Designing an antibody Fv against a MoaD/ThiS family protein

This site asks a binder to satisfy two kinds of chemistry at once: loops rich in lysine and arginine, which need polar partners, and nonpolar and aromatic side chains nearby, which need close packing. The target is a MoaD/ThiS family protein from unclassified Methanosarcinaceae. All structures and changes in binding described here come from computation, not measurement.

Target sequence: MKITILAYGRLREYFPEKTETAFSENTDLKEILRQFSLENDDGGSLLFDCSGHLRRNIIVQVNKKRIVCDSAASFFPKDGDEIILYPPVSGG

Starting design: VH: QVQLVQSGAEVKKPGSSVKVSCRASGGTFSESTISWVRQAPGQGLEWMGGIILIIGLTHYAQKFQGRVTITADASTSTAYMELSSLRSEDTAVYYCAREEYKYDSDSDPDLDLIVYWGQGTLVTVSS VL: AIRMTQSPSSVSASVGDRVTITCRASQSIDSLLAWYQQKPGKAPKLLIYSASRLQSGVPSRFSGSGSGTDFTLTISSLQPEDFATYYCQQFLEIEYTFGPGTKVDIK

The two are predicted to dock like this:
Amino acid sequence: MKITILAYGRLREYFPEKTETAFSENTDLKEILRQFSLENDDGGSLLFDCSGHLRRNIIVQVNKKRIVCDSAASFFPKDGDEIILYPPVSGG
Amino acid sequence: QVQLVQSGAEVKKPGSSVKVSCRASGGTFSESTISWVRQAPGQGLEWMGGIILIIGLTHYAQKFQGRVTITADASTSTAYMELSSLRSEDTAVYYCAREEYKYDSDSDPDLDLIVYWGQGTLVTVSS
Amino acid sequence: AIRMTQSPSSVSASVGDRVTITCRASQSIDSLLAWYQQKPGKAPKLLIYSASRLQSGVPSRFSGSGSGTDFTLTISSLQPEDFATYYCQQFLEIEYTFGPGTKVDIK
């Protein structure tokens, strides 16, 4: 399946705005993001912590829906899906 | 402290358009989400559309698709909502709302949602 | 779009009463539900987000619960300033939807 990953905000310092990549069918969203994070070690640390957990402070959208961090491993994108990643506003 | 100040009340004729402004102060405008919500007299809240500024994505409720346009100007920290082909049932108070997601710390980065509201803009559509 | 319903449409209660308001989504929204309070002539105010998380500065007598399709807002001891209309709102989809509102009158 062919997946497009769109990175915004601070993520653009480490990743291209648009990445098109192929995955085998039945690859879950968490694994897709893990493989994406390996393209840049510094950028990857914005997506995953040192224990390998997906960070809750990155907003993930697929098909106009937010994907809750804990649901990423049970979400299976389809061929042609776009994954949108952006960081939240850091506040005081 | 984020504050949202909306443009003043308007009286419009059927078939015309209205453009309501929402000026934000404080926070980081380009990293927020702005929604437009209306409320007809004596009725509930109705989401019209919004703009996710960090990604430049604008989305509209299906009911308003084709009649509403939401834009933003980062240089003035101002969002706009334009509603065309006005009808009497479009008489309502129009609110802008700004969403910000914040986190507490790197060790427990649960997202906190904060929503700021403008004061509302009354738009009256009458012949 | 995800349809939201609320029950009851209105309630009259006395100061000190426990008030419970329910909200139902037409499909699962996980925990991505907010509760708003609106007083007459005022903009809405966020009380609770993510179903159960209290916004800063909101009194602890307000609480939220639920996940999936069924959600509850509870006011443990109603105060005179709690006269308002309460709305639920889903934010799973980027096309947000509100419930129709529940009006709370204080006797």
């Amino acid at each position: 399946m062919k997946i497009t990953i769109l990175a915004y905000g601070r993520l653009r310092e480490y990743f291209p705005e648009k990445t098109e990549t192929a995955f085998s069918e039945n690859t879950d969203l968490k694994e897709i993001l893990r493989q994406f994070s390996l393209e840049n070690d510094d950028g990857g640390s914005l997506l995953f912590d040192c224990s390998g957990h997906l960070r809750r402070n990155i907003i993930v959208q697929v098909n106009k829906k937010r994907i809750v961090c804990d649901s990423a491993a049970s979400f299976f994108p389809k061929d042609g899906d776009e994954i949108i990643l952006y960081p939240p506003v850091s506040g005081g | 402290q984020v504050q949202l100040v909306q443009s003043g009340a308007e009286v419009k004729k059927p078939g015309s358009s209205v453009k309501v402004s929402c000026r934000a102060s404080g926070g980081t405008f380009s990293e927020s989400t702005i929604s437009w919500v209306r409320q007809a007299p004596g009725q509930g809240l109705e989401w019209m559309g919004g703009i996710i500024l960090i990604i430049g994505l604008t989305h509209y409720a299906q009911k308003f698709q084709g009649r509403v346009t939401i834009t933003a100007d980062a240089s003035t920290s101002t969002a706009y909502m334009e509603l065309s082909s006005l009808r009497s049932e479009d008489t309502a108070v129009y609110y802008c709302a700004r969403e910000e997601y914040k986190y507490d710390s790197d060790s427990d980065p649960d997202l906190d949602l904060i929503v700021y509201w403008g004061q509302g803009t009354l738009v009256t559509v009458s012949s | 779009a995800i349809r939201m319903t609320q029950s009851p449409s209105s309630v009259s209660a006395s100061v000190g009463d426990r008030v419970t308001i329910t909200c139902r989504a037409s499909q699962s929204i996980d925990s991505l539900l907010a509760w708003y309070q609106q007083k007459p002539g005022k903009a809405p105010k966020l009380l609770i987000y993510s179903a159960s998380r209290l916004q800063s500065g909101v009194p602890s007598r307000f609480s939220g619960s639920g996940s999936g399709t069924d959600f509850t807002l509870t006011i443990s001891s109603l105060q005179p300033e709690d006269f308002a209309t309460y709305y639920c709102q889903q934010f799973l989809e980027i096309e947000y939807t509100f419930g129709p509102g529940t009006k709370v009158d204080i006797k």

Numbering is sequential along each chain. Binder residues carry the prefix VH or VL, and residues without a prefix belong to the target. Each variant is compared with the baseline, the best design up to that point. Initially, CDR-H2 covers the strand residues Y8, I84 and Y86, CDR-H3 reaches R56, I59, R66 and P88, and CDR-L3 runs along the K64–R66 loop.

Variant 1. VL L32V shortens a CDR-L1 leucine that packs on V68, and VL Y96K replaces a CDR-L3 tyrosine that hydrogen-bonds to R66. Through these edits, predicted affinity falls sharply. No reliable pose emerges. Lysine would bring positive charge close to an arginine, a plausible cause, although the shorter valine may also contribute.

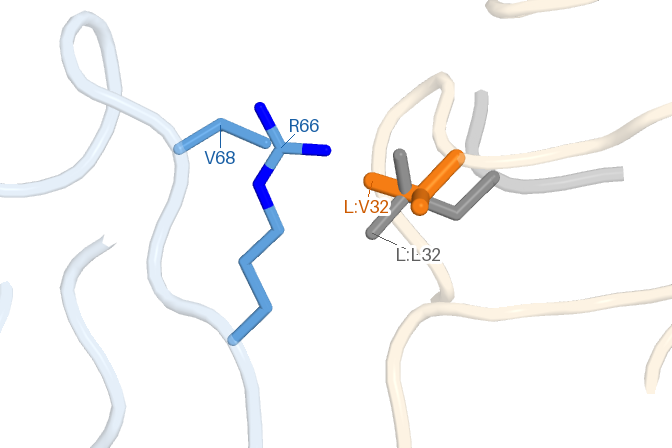
VL L32V near R66 and V68, with the old side chain gray, the new one orange and target residues blue. In every panel, a dashed line is a polar contact in that particular model; the description keeps to bonds found in a majority of the models.

Variant 2. VH L113I alters a CDR-H3 residue with no steady target contact, and VL D30Y enlarges one that grazes V68 and S71. If both edits are made, the binder is predicted to bind much worse. The complex cannot be modelled with confidence, and the sparse original contacts do not explain the loss.

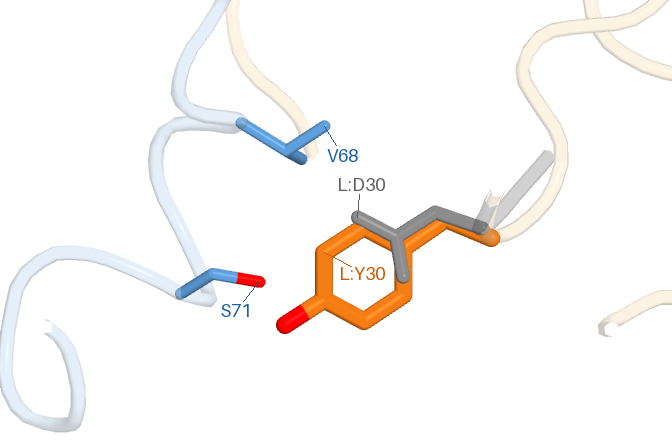
VL D30Y beside V68 and S71, with the variant laid onto the baseline pose.

Variant 3. VH Y103F removes the hydroxyl from a ring packed on N57 and S90. VL L92T changes a residue whose backbone hydrogen-bonds to that of R66. With these edits, the binder may well bind about as before, according to the prediction. VH F103 only brushes S90, while VL T92 keeps the backbone bond and adds packing on K65. Elsewhere, VH P109 gains R56 and VH I55 loses I84, so small gains and losses may cancel.

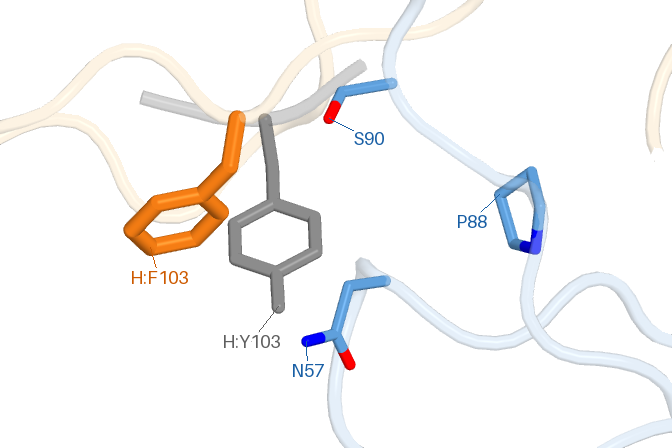
VH Y103F with N57, P88 and S90.

Variant 4. VH S32F enlarges a CDR-H1 residue that has no stable target contact, and VH I55S replaces the isoleucine resting on Y8, I84 and Y86. The pair likely disfavors complex formation, by a large predicted margin. No dependable pose results. Serine would probably leave this hydrophobic patch poorly covered, though the added phenylalanine could also disturb its own loop.

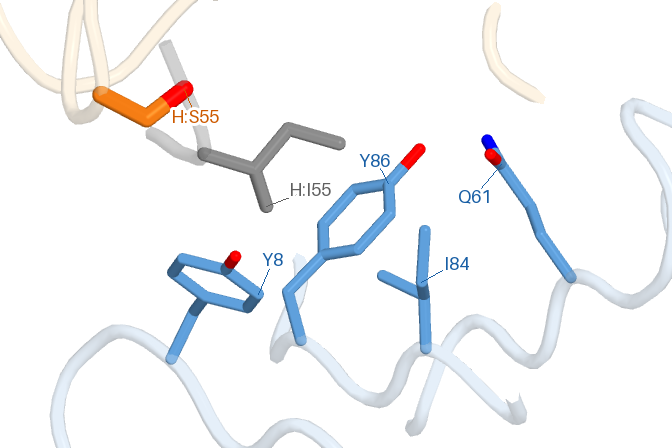
VH I55S against Y8, Q61, I84 and Y86, with the variant laid onto the baseline pose.

Variant 5. Consider VH I55V, VH L111G, VL D30M and VL E93Q. The original residues respectively pack on Y8, I84 and Y86, pack on N57 and P88, graze V68 and S71, and lie against K65. The set greatly hurts predicted binding and leaves the pose uncertain. Trimming nonpolar side chains while removing a negative charge near a lysine could weaken several parts of the interface together.

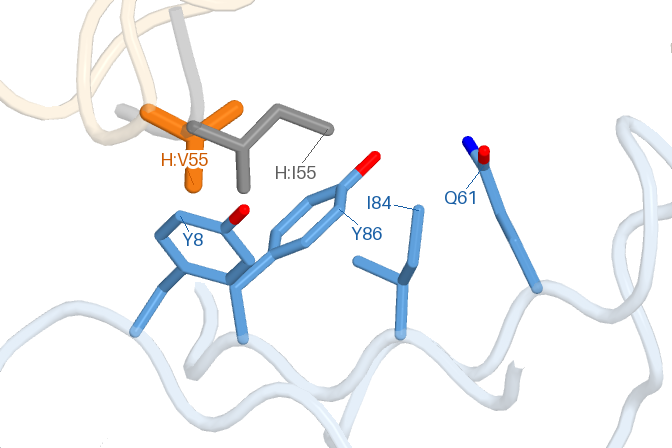
VH I55V with Y8, Q61, I84 and Y86.

Variant 6. VH E31V replaces a glutamate lying on V89, and VH L111Q makes the side chain on N57 and P88 polar. Through this pair, computed affinity drops steeply. There is no trustworthy pose. Like glycine before it, glutamine may be a poor substitute for leucine against the proline ring, but neither is tested alone.

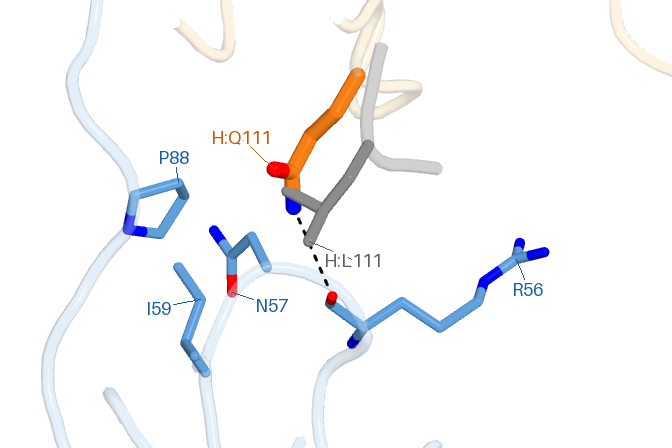
VH L111Q among R56, N57, I59 and P88.

Variant 7. VL L92T returns alongside VL I94F. The old residues form backbone hydrogen bonds with R66 and K64, respectively, and the isoleucine also packs on K64. If these edits are made, the binder is expected to bind far better. Both backbone bonds persist, and VL F94 still packs on K64. VH E100 and VH K102 gain V89, VH L111 gains I59, and VH H59 loses K64. The ring may suit the lysine's long hydrocarbon stem and help seat the Fv. Since VL L92T belongs to a neutral pair in variant 3, phenylalanine is the likelier driver, though it is not isolated. Both edits enter the baseline.

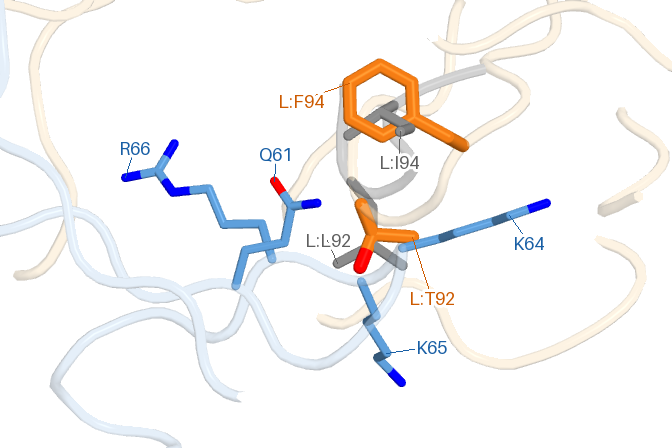
VL I94F and VL L92T along Q61, K64, K65 and R66.

Variant 8. The edits are VH L57K, VH Y101W, VH D110F and VL D30Y. VH Y101 packs on I59 and R66 and shares a backbone hydrogen bond with V89. The others make only glancing contacts: VH L57 with Q61 and I84, VH D110 with R56, and VL D30 with S71. With this set, the binder may well bind more avidly, as its predicted binding plainly improves. VH W101 keeps the tyrosine's contacts, VH K57 brushes E82 and I84, and VH F110 has no steady partner. VL Y30 spreads over K65, I67, V68 and S71, and VH E99 regains a salt bridge with R66. Broader aromatic packing may explain the gain, although VL D30Y is also part of unfavorable variant 2. All four edits carry forward.

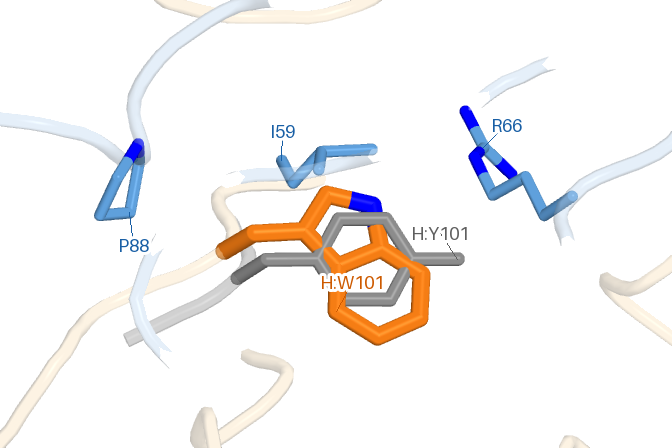
VH Y101W with I59, R66 and P88.

Variant 9. VH I54M alters the packing on Y86 and P87, and VL Y30S removes the ring covering K65, I67, V68 and S71. VL T92L and VL Y96L change residues that hydrogen-bond to R66, through backbone and side chain respectively. The combination likely disfavors complex formation strongly, and the prediction yields no reliable pose. Losing both tyrosines may strip away packing and a polar partner for R66.

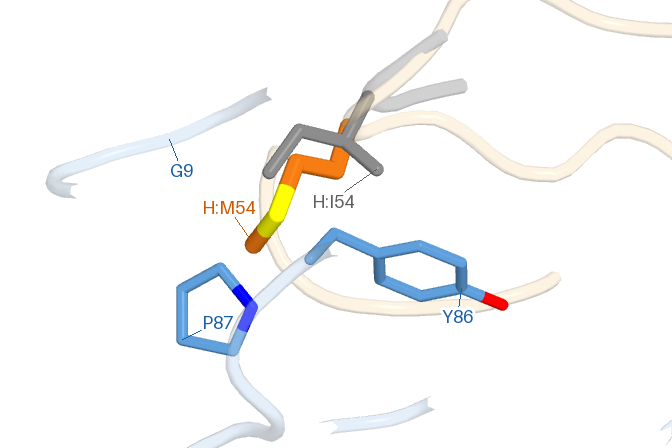
VH I54M near G9, Y86 and P87.

Variant 10. Take VH T33P, VH Y103W, VH P109A and VL Y96Q. The old residues respectively graze R66, pack on N57, pack on R56 and hydrogen-bond to R66. The edits severely hurt predicted binding, and the Fv cannot be placed confidently. Moving prolines may reshape the loops. Lysine, leucine and glutamine at VL 96 all occur in unfavorable variants, suggesting a need for tyrosine's reach and hydroxyl.

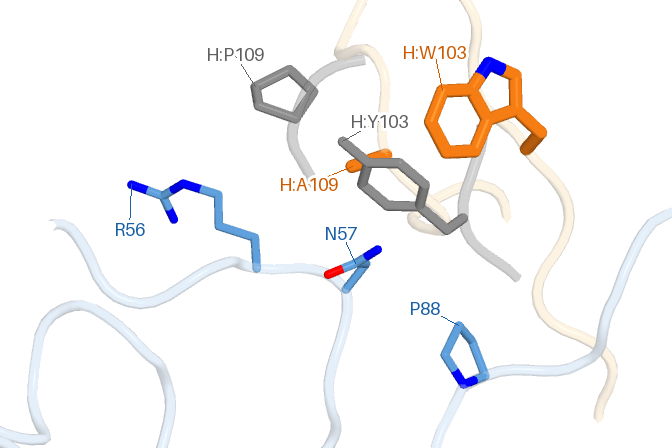
VH Y103W and VH P109A near R56, N57 and P88, with the variant laid onto the baseline pose.

Variant 11. VH P109N changes the proline on R56, and VL Y30F removes the hydroxyl from the ring on K65, I67, V68 and S71. VL L32V shortens the residue on V68, and VL E93D the one on K64 and K65. Through these edits, modelled affinity falls substantially. VL F30 retains only V68 and S71, and the other new residues merely skim their partners. VH K57 gains a salt bridge with E82, which apparently cannot offset the loosened packing.

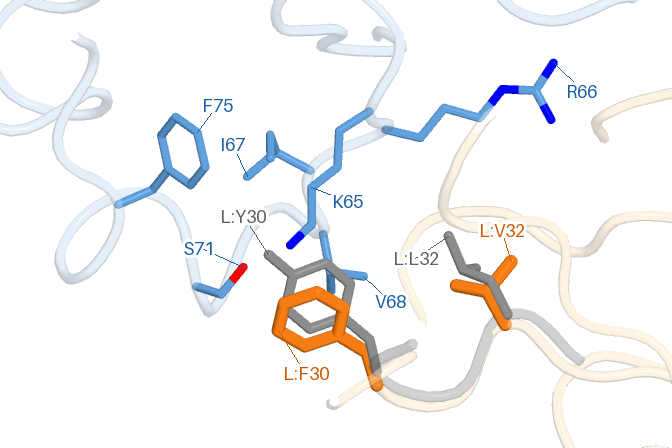
VL Y30F and VL L32V with K65, R66, I67, V68, S71 and F75.

Variant 12. VH W101Y, VL T92L and VL F94I restore starting residues, while VH L113I alters one with no steady target contact. The tryptophan engages I59, R66 and V89, the threonine K65 and R66, and the phenylalanine K64 and R66. If these edits are made, predicted binding is far worse. VH Y101 packs on I59 and P88 and hydrogen-bonds to R66, but lacks the backbone bond to V89. CDR-L3 keeps its backbone bonds, yet VL L92 loses K65 and VL I94 trades R66 for Q61. VH I113 just reaches R66. The larger rings and the threonine probably help collectively.

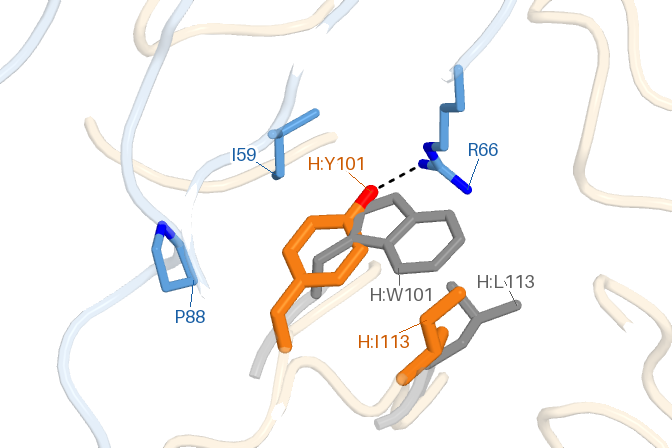
VH W101Y and VH L113I with I59, R66 and P88.

Variant 13. VH T58I changes a CDR-H2 residue without a steady partner, and VH Y103F modifies the ring on N57. With this pair, the binder may well bind just as before, since the prediction hardly moves. VH I58 remains uninvolved, and VH F103 packs on R56 and N57. As in variant 3, the hydroxyl appears dispensable.

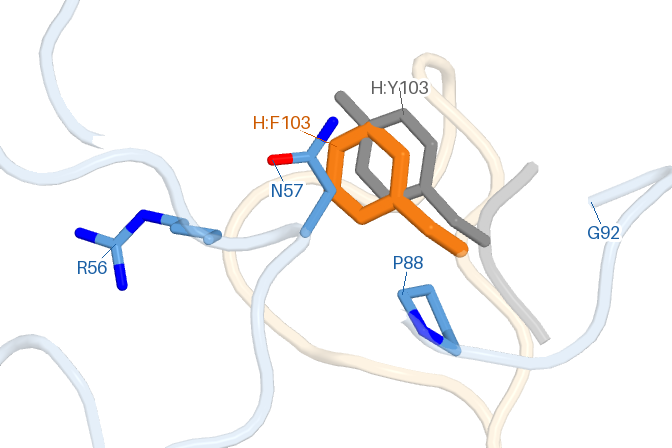
VH Y103F with R56, N57, P88 and G92.

Variant 14. VH I55V, VH Y103R, VH L111I and VL L32W replace residues that pack, respectively, on Y8 and I84, on N57, on P88 and on V68. Together they likely disfavor complex formation, with a large predicted loss and no credible pose. Arginine near R56 could be repelled, and the other edits may spoil the fit by changing size or branching.

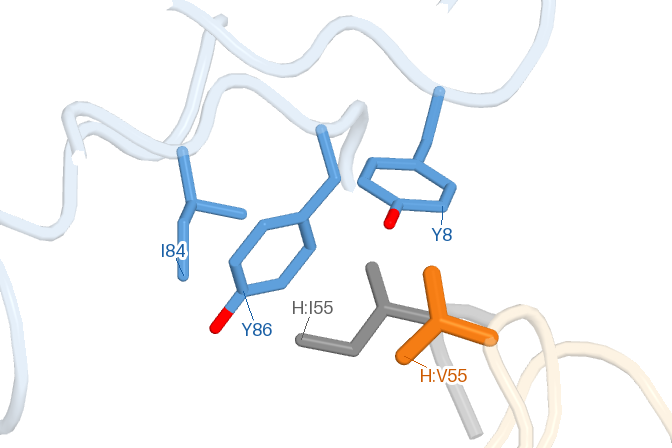
VH I55V against Y8, I84 and Y86, with the variant laid onto the baseline pose.

Variant 15. Consider VH H59T, VH Y103Q, VL F91Y and VL E93Y. The old residues respectively pack on K64, pack on N57, hydrogen-bond to R66 through the backbone, and lie along K64 and K65. The set badly hurts predicted binding, and the pose is unresolved. Removing an acid beside the lysines, or the ring from N57, may contribute, but the edits cannot be separated.

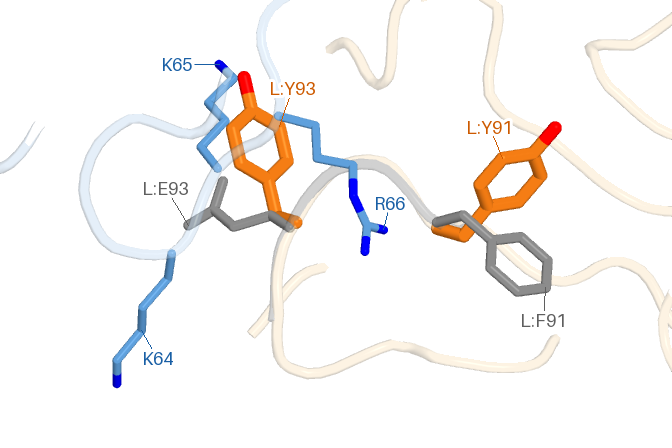
VL E93Y and VL F91Y near K64, K65 and R66, with the variant laid onto the baseline pose.

Variant 16. VH E100D shortens an acid that packs on V89, and VH L113I changes the branching of a residue with no steady target contact. Through these edits, predicted affinity plainly rises. VH D100 still packs on V89, VH I113 remains uninvolved, and VH K57 gains a salt bridge with E82. The edited residues' contacts do not explain the gain, which may reflect a subtle adjustment of CDR-H3. VH L113I also appears in two unfavorable variants, so its own effect is unclear. Both edits join the baseline.

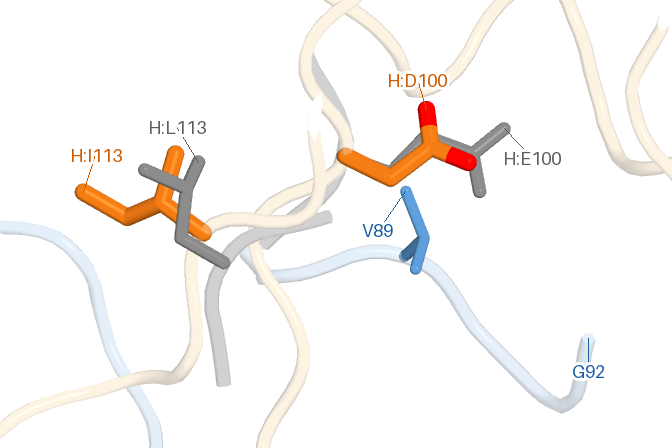
VH E100D and VH L113I with V89 and G92.

Variant 17. VH D108N neutralizes an aspartate that grazes R56, and VH P109A replaces a proline whose backbone hydrogen-bonds to R56. If both are made, the binder is predicted to bind much worse. The pose shifts: VH N108 packs on R56 and hydrogen-bonds to D70, while VH A109 moves to V68. VH W101 exchanges R66 for P88, VH D100 leaves V89, and VH E31 loses its bond to the S90 backbone. The proline's rigidity or the acid's charge may hold CDR-H3 in position.

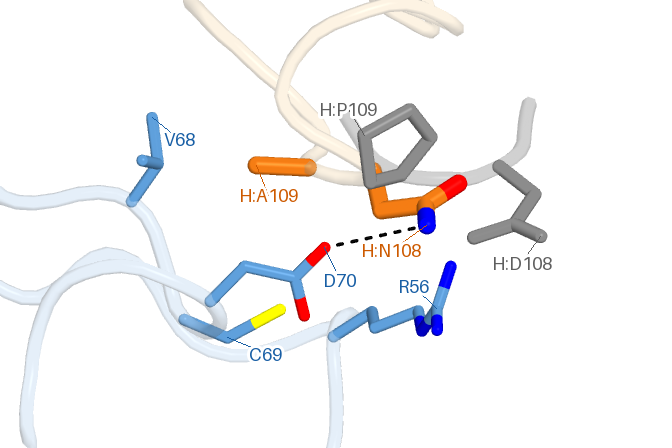
VH D108N and VH P109A with R56, V68, C69 and D70.

The best design overall is variant 16, which has a confidently modelled interface and is predicted to bind far better than the start. It carries VH L57K, E100D, Y101W, D110F and L113I, together with VL D30Y, L92T and I94F.

Final design: VH: QVQLVQSGAEVKKPGSSVKVSCRASGGTFSESTISWVRQAPGQGLEWMGGIILIIGKTHYAQKFQGRVTITADASTSTAYMELSSLRSEDTAVYYCAREDWKYDSDSDPFLDIIVYWGQGTLVTVSS VL: AIRMTQSPSSVSASVGDRVTITCRASQSIYSLLAWYQQKPGKAPKLLIYSASRLQSGVPSRFSGSGSGTDFTLTISSLQPEDFATYYCQQFTEFEYTFGPGTKVDIK

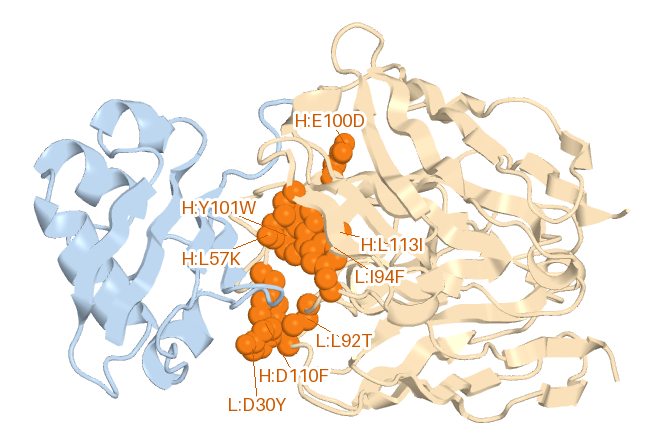
The final complex, with the target pale blue, the binder pale orange and side chains that differ from the start as orange spheres.

The predictions favor a binder that surrounds the target's K64–R66 loop, although grouped edits make each positional preference an inference. R66 takes a salt bridge from VH E99, a hydrogen bond from VL Y96, backbone bonds from VL F91 and VL T92, and aromatic packing from VH W101 and VL F94. VL F94 also bonds to the K64 backbone, and the long acid VL E93 lies along K64 and K65.

Around that loop, the favored designs keep full-sized hydrophobic side chains: VH I52, VH I54 and VH I55 across Y8, I84, Y86 and P87, and VH L111 on I59 and P88. VL Y30 covers I67, V68 and S71, with VH F110 joining it on V68. At the edges, VH K57 pairs with E82, VH E31 hydrogen-bonds to S90, and either tyrosine or phenylalanine suits VH 103 beside N57.

The predictions argue against shrinking these packing residues or making them polar, replacing VL Y96 or VH P109, and bringing positive charge toward R56 or R66.